Scientist: The target is Spondin_N from Halobacteria: MRRRALLSALGVGGSALLSGCGSRDRENEVELTVRNDSQQKITLDVFVTTDEYETVFSAHYTLAAEKADESKSFYGTASRVYAIVNESETKVKTFDPQPCSGTNTIPVGVSHSVDGEIHIGVACSDQ

The starting minibinder is: SLEERLKKLIKENNIEETKKLIRQFLKSIEEAESGEIDVKEMIKAGKFIRAWESLKNGDSKYDFD

In silico complex, binder last:
């Protein structure tokens, strides 16, 4: 990071400068739930991209048998969700940019099942 | 190769160019002519994304193995 105090002084919001982008407050909030439904400890990497493959979120998890983690969320468009289990199995799922009508909170779930499958889905509250 | 360029950019702590090249790397995996996603390449993509996130968060010692 460069000189933050100097940039603050130059960043006075003149009306001509305010004609630029004000994009930080209109995005969906994606609430991510990950779950290990198997009887073995796993590693899980999740990353999320736009439809142009730009990464907007990533996380690494270590999940004991039958554990879930609901602690993470992010703002952004979740067009593609990737999961990697045990650095050996992968899945990707694509979503409509607005998968839940009437809400800007998008609950996304990623699970590893007893059968070894990876499931990725959206659980909109009003279906 | 995109992989070798990514490793170099990560060693150089070049956050912005690493981000751009990760996008190209993911695109090449998803749009492969075979129509099938190469699992080994996707695992590499995941490792590159983790390295890039470490650079963004100010962790200067993420070692890509």
């Amino acid at each position: 990071m460069r000189r933050r105090a100097l940039l603050s002084a130059l960043g006075v919001g003149g009306s001509a400068l305010l004609s630029g982008c004000g994009s930080r407050d209109r995005e969906n909030e994606v609430e991510l739930t990950v779950r290990n439904d198997s009887q073995q400890k796993i590693t899980l990497d999740v990353f999320v991209t736009t439809d142009e493959y730009e990464t907007v979120f990533s996380a690494h998890y270590t999940l004991a048998a039958e554990k879930a983690d609901e602690s993470k969320s992010f703002y952004g468009t979740a067009s593609r969700v990737y999961a990697i289990v045990n650095e050996s199995e992968t899945k990707v799922k694509t979503f409509d940019p607005q998968p839940c009508s009437g809400t800007n909170t998008i609950p996304v779930g990623v699970s590893h099942s007893v059968d070894g499958e990876i499931h990725i889905g959206v659980a909109c509250s009003d279906q | 190769s995109l992989e070798e360029r990514l490793k170099k950019l990560i060693k150089e702590n070049n956050i912005e160019e690493t981000k751009k090249l990760i996008r190209q790397f993911l695109k090449s995996i998803e749009e492969a002519e075979s129509g099938e996603i190469d699992v080994k390449e996707m695992i590499k993509a995941g490792k590159f994304i983790r390295a890039w996130e470490s650079l963004k968060n100010g962790d200067s010692k993420y070692d890509f193995d």

Colleague: Every structure and effect we discuss is predicted, and none comes from a measurement.

Scientist: If K27Y/E31Y/I49N/E53H goes into the binder, is the complex more or less stable?

Colleague: Much less stable, by prediction. In the parent, our best design so far, Lys27 rests against target Tyr53, Glu31 hydrogen-bonds to it, Ile49 meets target Phe47, and Glu53 grazes target Ser58. The variant has no reliable pose, though polar asparagine may be a poor partner for the phenylalanine ring.

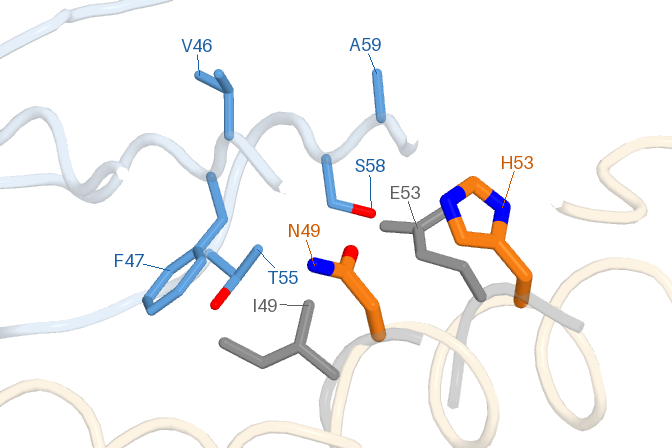
I49N/E53H overlaid on the parent's pose near target Phe47 and Ser58, with old side chains gray, new ones orange and target residues blue. Only one of the repeated predictions is pictured each time, with dashes for its possible hydrogen bonds; the text goes by what most predictions agree on, which may be fewer bonds.

Scientist: Does E30I/I43S/I49M enhance binding?

Colleague: No, predicted binding is about the same, so the parent stays. Binder Ile30 gives up glutamate's salt bridge to target Arg80 and hydrogen bond to Tyr82, but keeps the aromatic packing and adds Val92. Binder Ser43 loses target Ser88, while Met49 gains target Thr55 and Ser58. These trades may cancel.

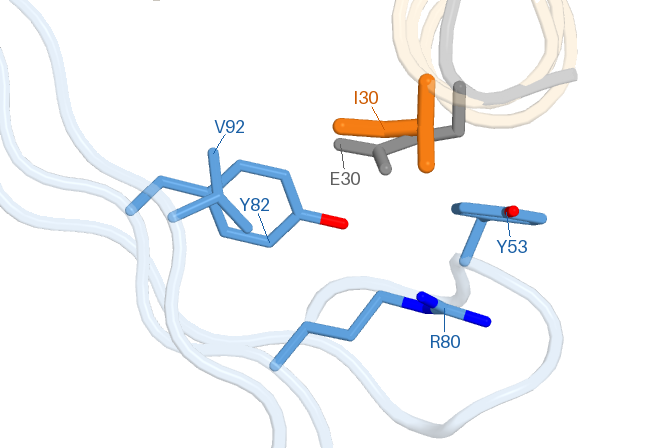
E30I beside target Tyr53, Arg80, Tyr82 and Val92.

Scientist: Would swapping the parent for V39T/M42I/E53F improve our hit?

Colleague: No, it is predicted to be a lateral change. Binder Thr39 hydrogen-bonds to target Thr90, Ile42 trades target Tyr82 for Ile84, and Phe53 covers target Thr55, Phe57 and Ser58. Binder Trp52 loses Thr55, perhaps offsetting the gains.

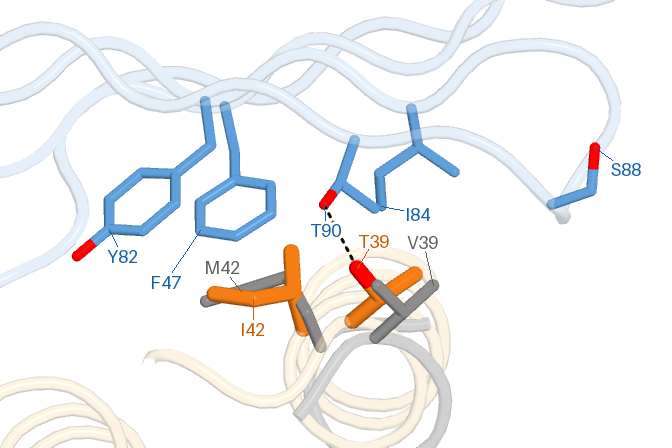
V39T/M42I near target Tyr82, Ile84 and Thr90.

Scientist: With R23E/V39A/I43M/E53D, is the complex more or less stable?

Colleague: Far less stable in the model. Binder Arg23 lies along target Glu52, Tyr53 and Glu54, so a glutamate there probably meets repulsion. It loses Glu52, and binder Glu31 loses its hydrogen bond to Tyr53. Binder Ala39 and Met43 change little, while Asp53 gains a hydrogen bond to target Ser58.

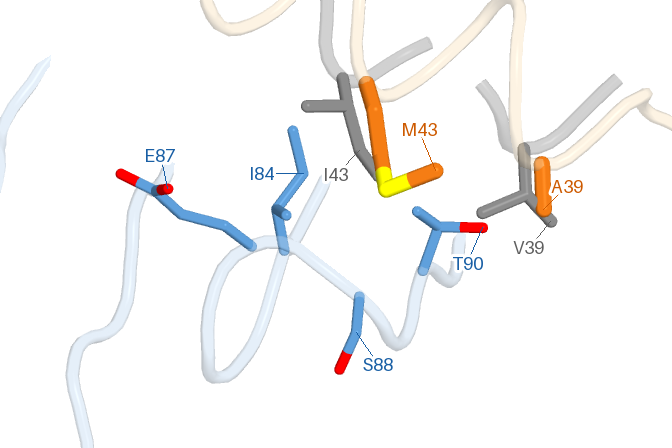
V39A/I43M near target Glu87, Ser88 and Thr90.

Scientist: Does L26Y/E30S/M42L strengthen binding?

Colleague: No, predicted binding falls sharply, with no dependable pose. The parent's Leu26 sits among target Phe47, Tyr53 and Tyr82, and its Glu30 and Met42 also touch Tyr82. Changing all three may spoil the fit around that ring.

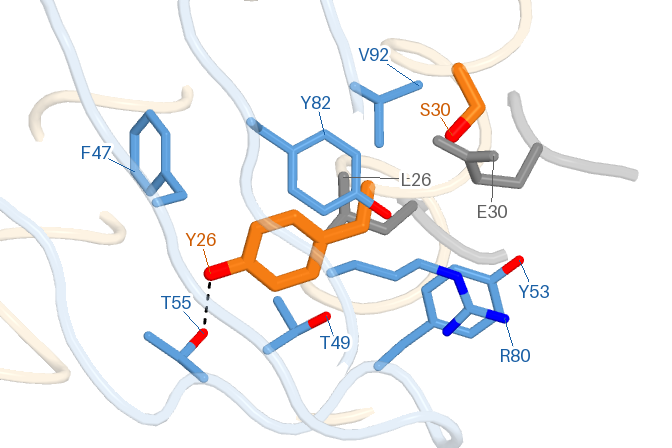
L26Y/E30S among target Phe47, Tyr53, Arg80 and Tyr82.

Scientist: Would I22F/E30A/M42A improve on the parent?

Colleague: No, a large predicted setback. Binder Ala30 keeps only target Tyr53, and Ala42 has no steady contact. The pose shifts, with binder Phe22 reaching target Phe47 as Leu26 leaves it, and binder Lys19 losing its salt bridge to target Glu54. The alanines may leave too little to pack against the strands.

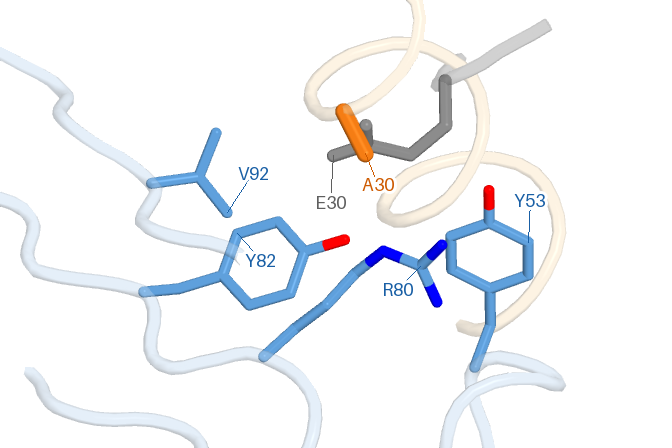
E30A beside target Tyr53, Arg80 and Tyr82.

Scientist: Would R23S/I49T/E53R make the complex more or less stable?

Colleague: Much less stable, as computed, and its placement is uncertain. Small polar residues at binder positions 23 and 49 plausibly sacrifice the parent's packing on the target's Glu52–Glu54 loop and Phe47. The effect of binder Arg53 can't be separated out.

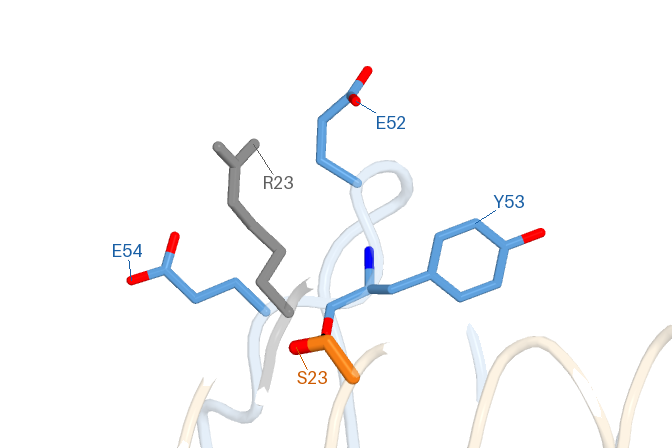
R23S beside target Glu52, Tyr53 and Glu54.

Scientist: Does K19Q/M42I/G46M/R50S enhance binding?

Colleague: No, it greatly reduces predicted binding. The parent's Lys19 and Arg50 form salt bridges with target Glu54 and Asp45, respectively. Removing both charges may contribute, but without a trustworthy pose I can't say how binder Ile42 and Met46 fit.

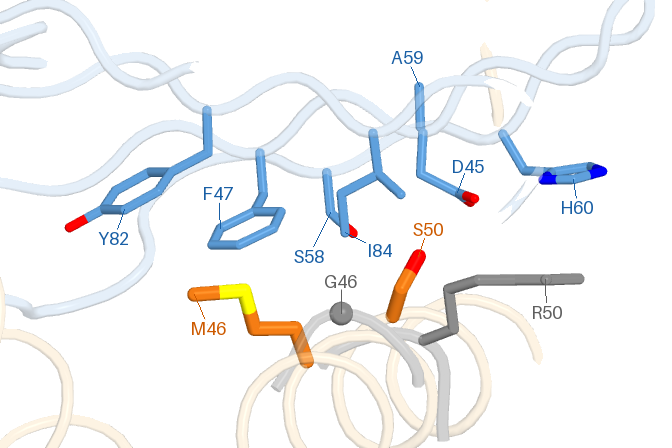
G46M/R50S overlaid on the parent's pose near target Asp45, Phe47 and His60.

Scientist: Would switching to R23E/L26I/I49L/R50Q improve our hit?

Colleague: No, the prediction is a major setback with no settled pose. The binder loses arginines beside target Glu54 and Asp45, probably weakening the charge match. Its positions 26 and 49, which both touch target Phe47 in the parent, stay hydrophobic but branch differently.

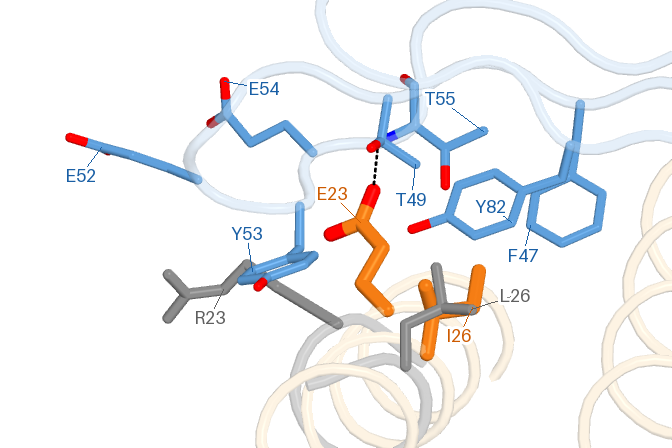
R23E/L26I near target Phe47, Tyr53 and Glu54.

Scientist: If E31I/M42L/I43H goes in, does stability rise or fall?

Colleague: It is predicted to fall. Binder Leu42 adds target Phe47 and Ile84, but His43 loses target Ser88, and Ile31 exchanges a hydrogen bond to target Tyr53 for contact with Val92. Binder Glu30 also leaves target Tyr53 and Tyr82, which may outweigh new backbone hydrogen bonds to target Thr90 and Val92.

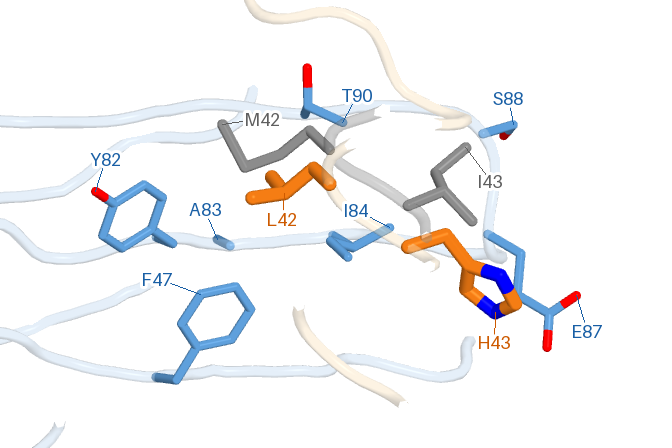
M42L/I43H near target Phe47, Ile84 and Glu87.

Scientist: Does E31V/I43H/G46E improve binding?

Colleague: No, computed binding drops steeply, and no clear pose emerges. Valine cannot make binder Glu31's hydrogen bond to target Tyr53, and histidine may alter the packing on target Glu87 and Ser88. Binder Glu46 could also put a charge against hydrophobic target Phe47 and Ile84.

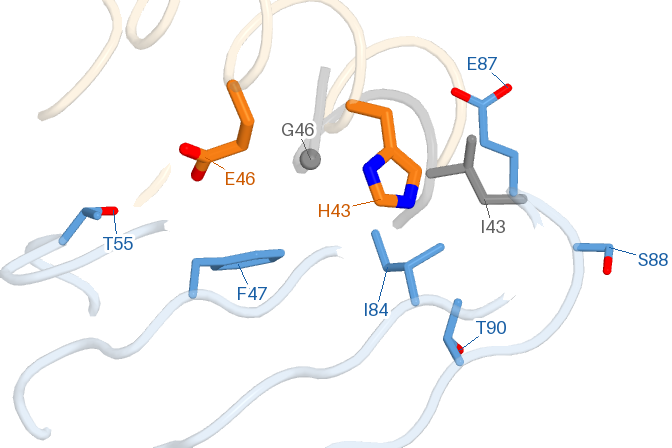
I43H/G46E overlaid on the parent's pose near target Phe47, Ile84 and Glu87.

Scientist: Would L21G/L26Y/E30A make a better hit?

Colleague: No, it is a severe setback in the model. Binder Tyr26 adds contacts, including a hydrogen bond to target Thr55, but Ala30 only skims the surface, and the salt bridges to target Arg80 and Glu54 disappear. Binder position 21 has no steady target contact, though glycine there may weaken the helix.

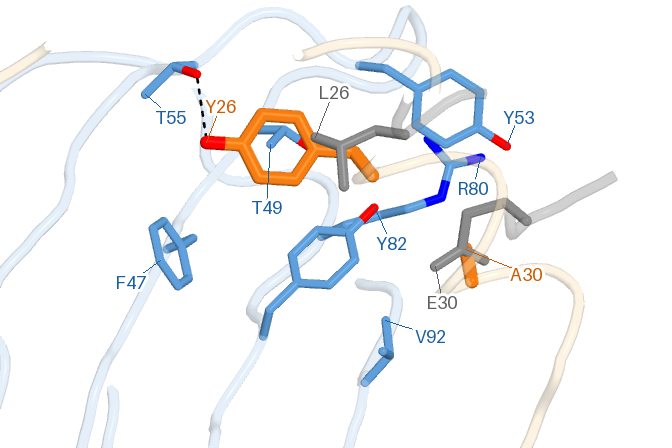
L26Y/E30A among target Tyr53, Thr55, Arg80 and Tyr82.

Scientist: Is the complex more or less stable with K19R/R23H/R50Y?

Colleague: Far less stable, by prediction, with its geometry unresolved. Binder position 19 stays positive, but mostly neutral histidine and uncharged tyrosine replace the arginines facing the target's acidic loop and Asp45. Weaker attraction is a possible cause.

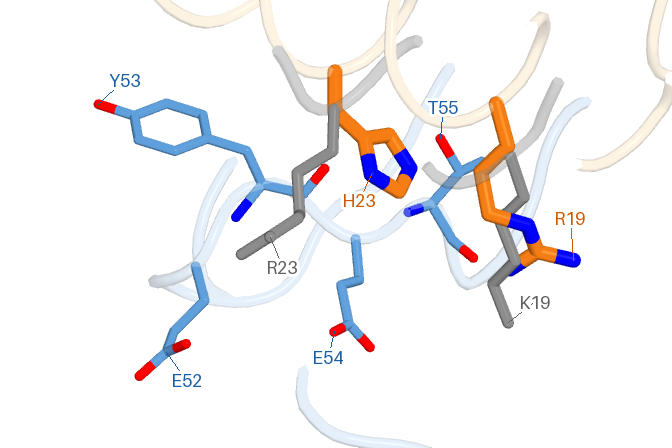
K19R/R23H beside target Glu52, Tyr53 and Glu54.

Scientist: Does E30L/M42I/G46Q enhance binding?

Colleague: Yes, it enhances predicted binding and becomes the parent. Where binder Gly46 hardly reaches the target, Gln46 lies against target Phe47 and Ile84 and hydrogen-bonds to Asp45. Its neutral amide may suit that acidic neighbor better than glutamate or methionine would. Binder Ile42 also gains Phe47 and Ile84, while Leu30 keeps only target Tyr53.

No single replacement can take the credit. M42I also appears in a neutral step and a much poorer one, so its companions probably matter.

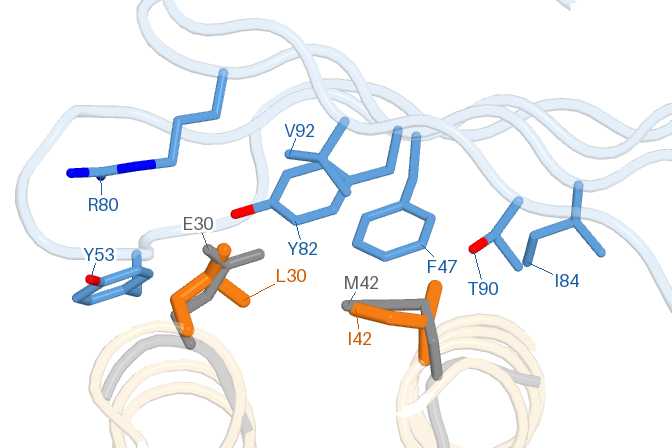
E30L/M42I among target Phe47, Tyr53, Tyr82 and Ile84.

Scientist: Would swapping this parent for L9N/N13G/V39L/D65Q improve our hit?

Colleague: Yes, a predicted improvement, and it is carried forward. Binder Leu39 touches target Thr90, as valine does, and the other replacements make no steady target contact. Binder Leu30 gains target Arg80 and Ile42 gains target Val92, while Arg23 loses a hydrogen bond to the backbone of target Glu52. These small shifts don't clearly explain the gain.

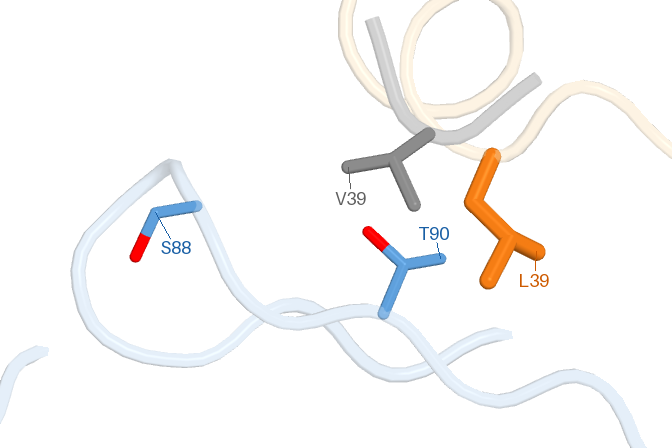
V39L beside target Ser88 and Thr90.

Scientist: If L26I/I43S/I49A goes in, is the complex more or less stable?

Colleague: Much less stable, as modelled, with no credible pose. The parent's Leu26 and Ile49 share target Phe47, and its Ile43 meets target Ile84 and Ser88. Shortening two side chains and reshaping the third probably erodes that hydrophobic cover.

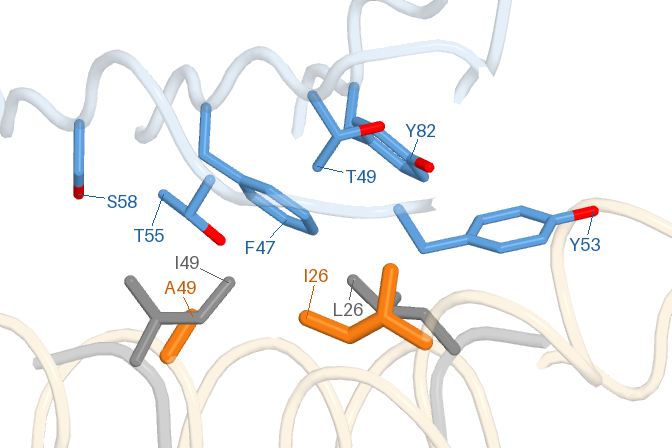
L26I/I49A overlaid on the parent's pose near target Phe47, Thr55 and Tyr82.

Scientist: Does R23K/L26E/L39Q/E53A enhance binding?

Colleague: No, expected binding is far weaker, and the binder can't be placed reliably. Its Glu26 would bring a charge among target Phe47, Tyr53 and Tyr82, a likely penalty. The other replacements may also disturb contacts with target Glu54, Thr90 and Ser58.

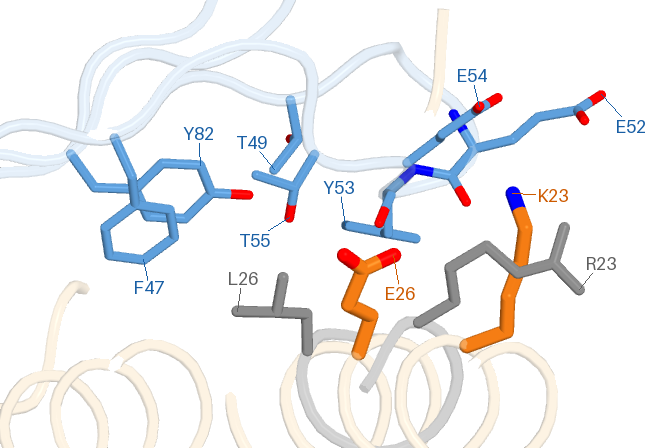
R23K/L26E overlaid on the parent's pose near target Phe47, Tyr53, Glu54 and Tyr82.

Scientist: Which design is best overall?

Colleague: The predictions favor the one combining E30L/M42I/G46Q with L9N/N13G/V39L/D65Q: SLEERLKKNIKEGNIEETKKLIRQFLKSILEAESGEIDLKEIIKAQKFIRAWESLKNGDSKYDFQ

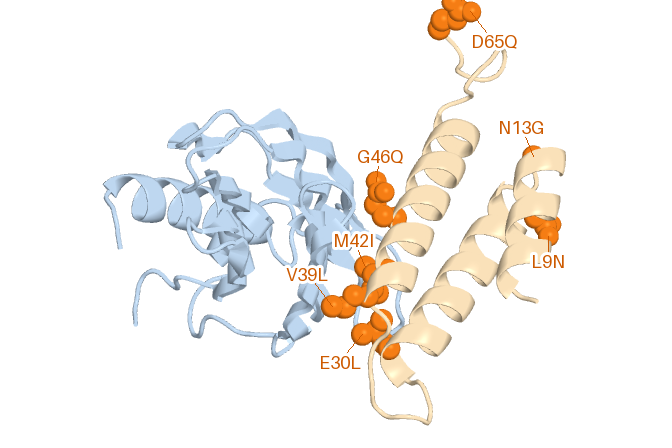
The final complex, with the target pale blue, the binder pale orange and side chains that differ from the start as orange spheres.

Scientist: What does this target want from a binder?

Colleague: The predictions favor hydrophobic cover over its strands, with polar partners around the edge. On the binder's second helix, that means Leu26 among target Phe47, Tyr53 and Tyr82, with Leu30 and a hydrogen-bonding Glu31 against Tyr53. Positive binder Lys19 and Arg23 face target Glu54, while the salt bridge to target Arg80 appears dispensable.

On the third helix, they favor aliphatic Leu39, Ile42, Ile43 and Ile49 across the patch around target Phe47, Ile84 and Thr90. Neutral binder Gln46 reaches target Asp45, and binder Trp52 rests on target Thr55.

They disfavor designs that replace binder Leu26 or Arg23, shrink position 30 to alanine or serine, or put small or polar residues at 49. Acids facing the target's aromatic rings or acidic loop also look risky. Since the replacements all come in groups, each of these preferences is an inference.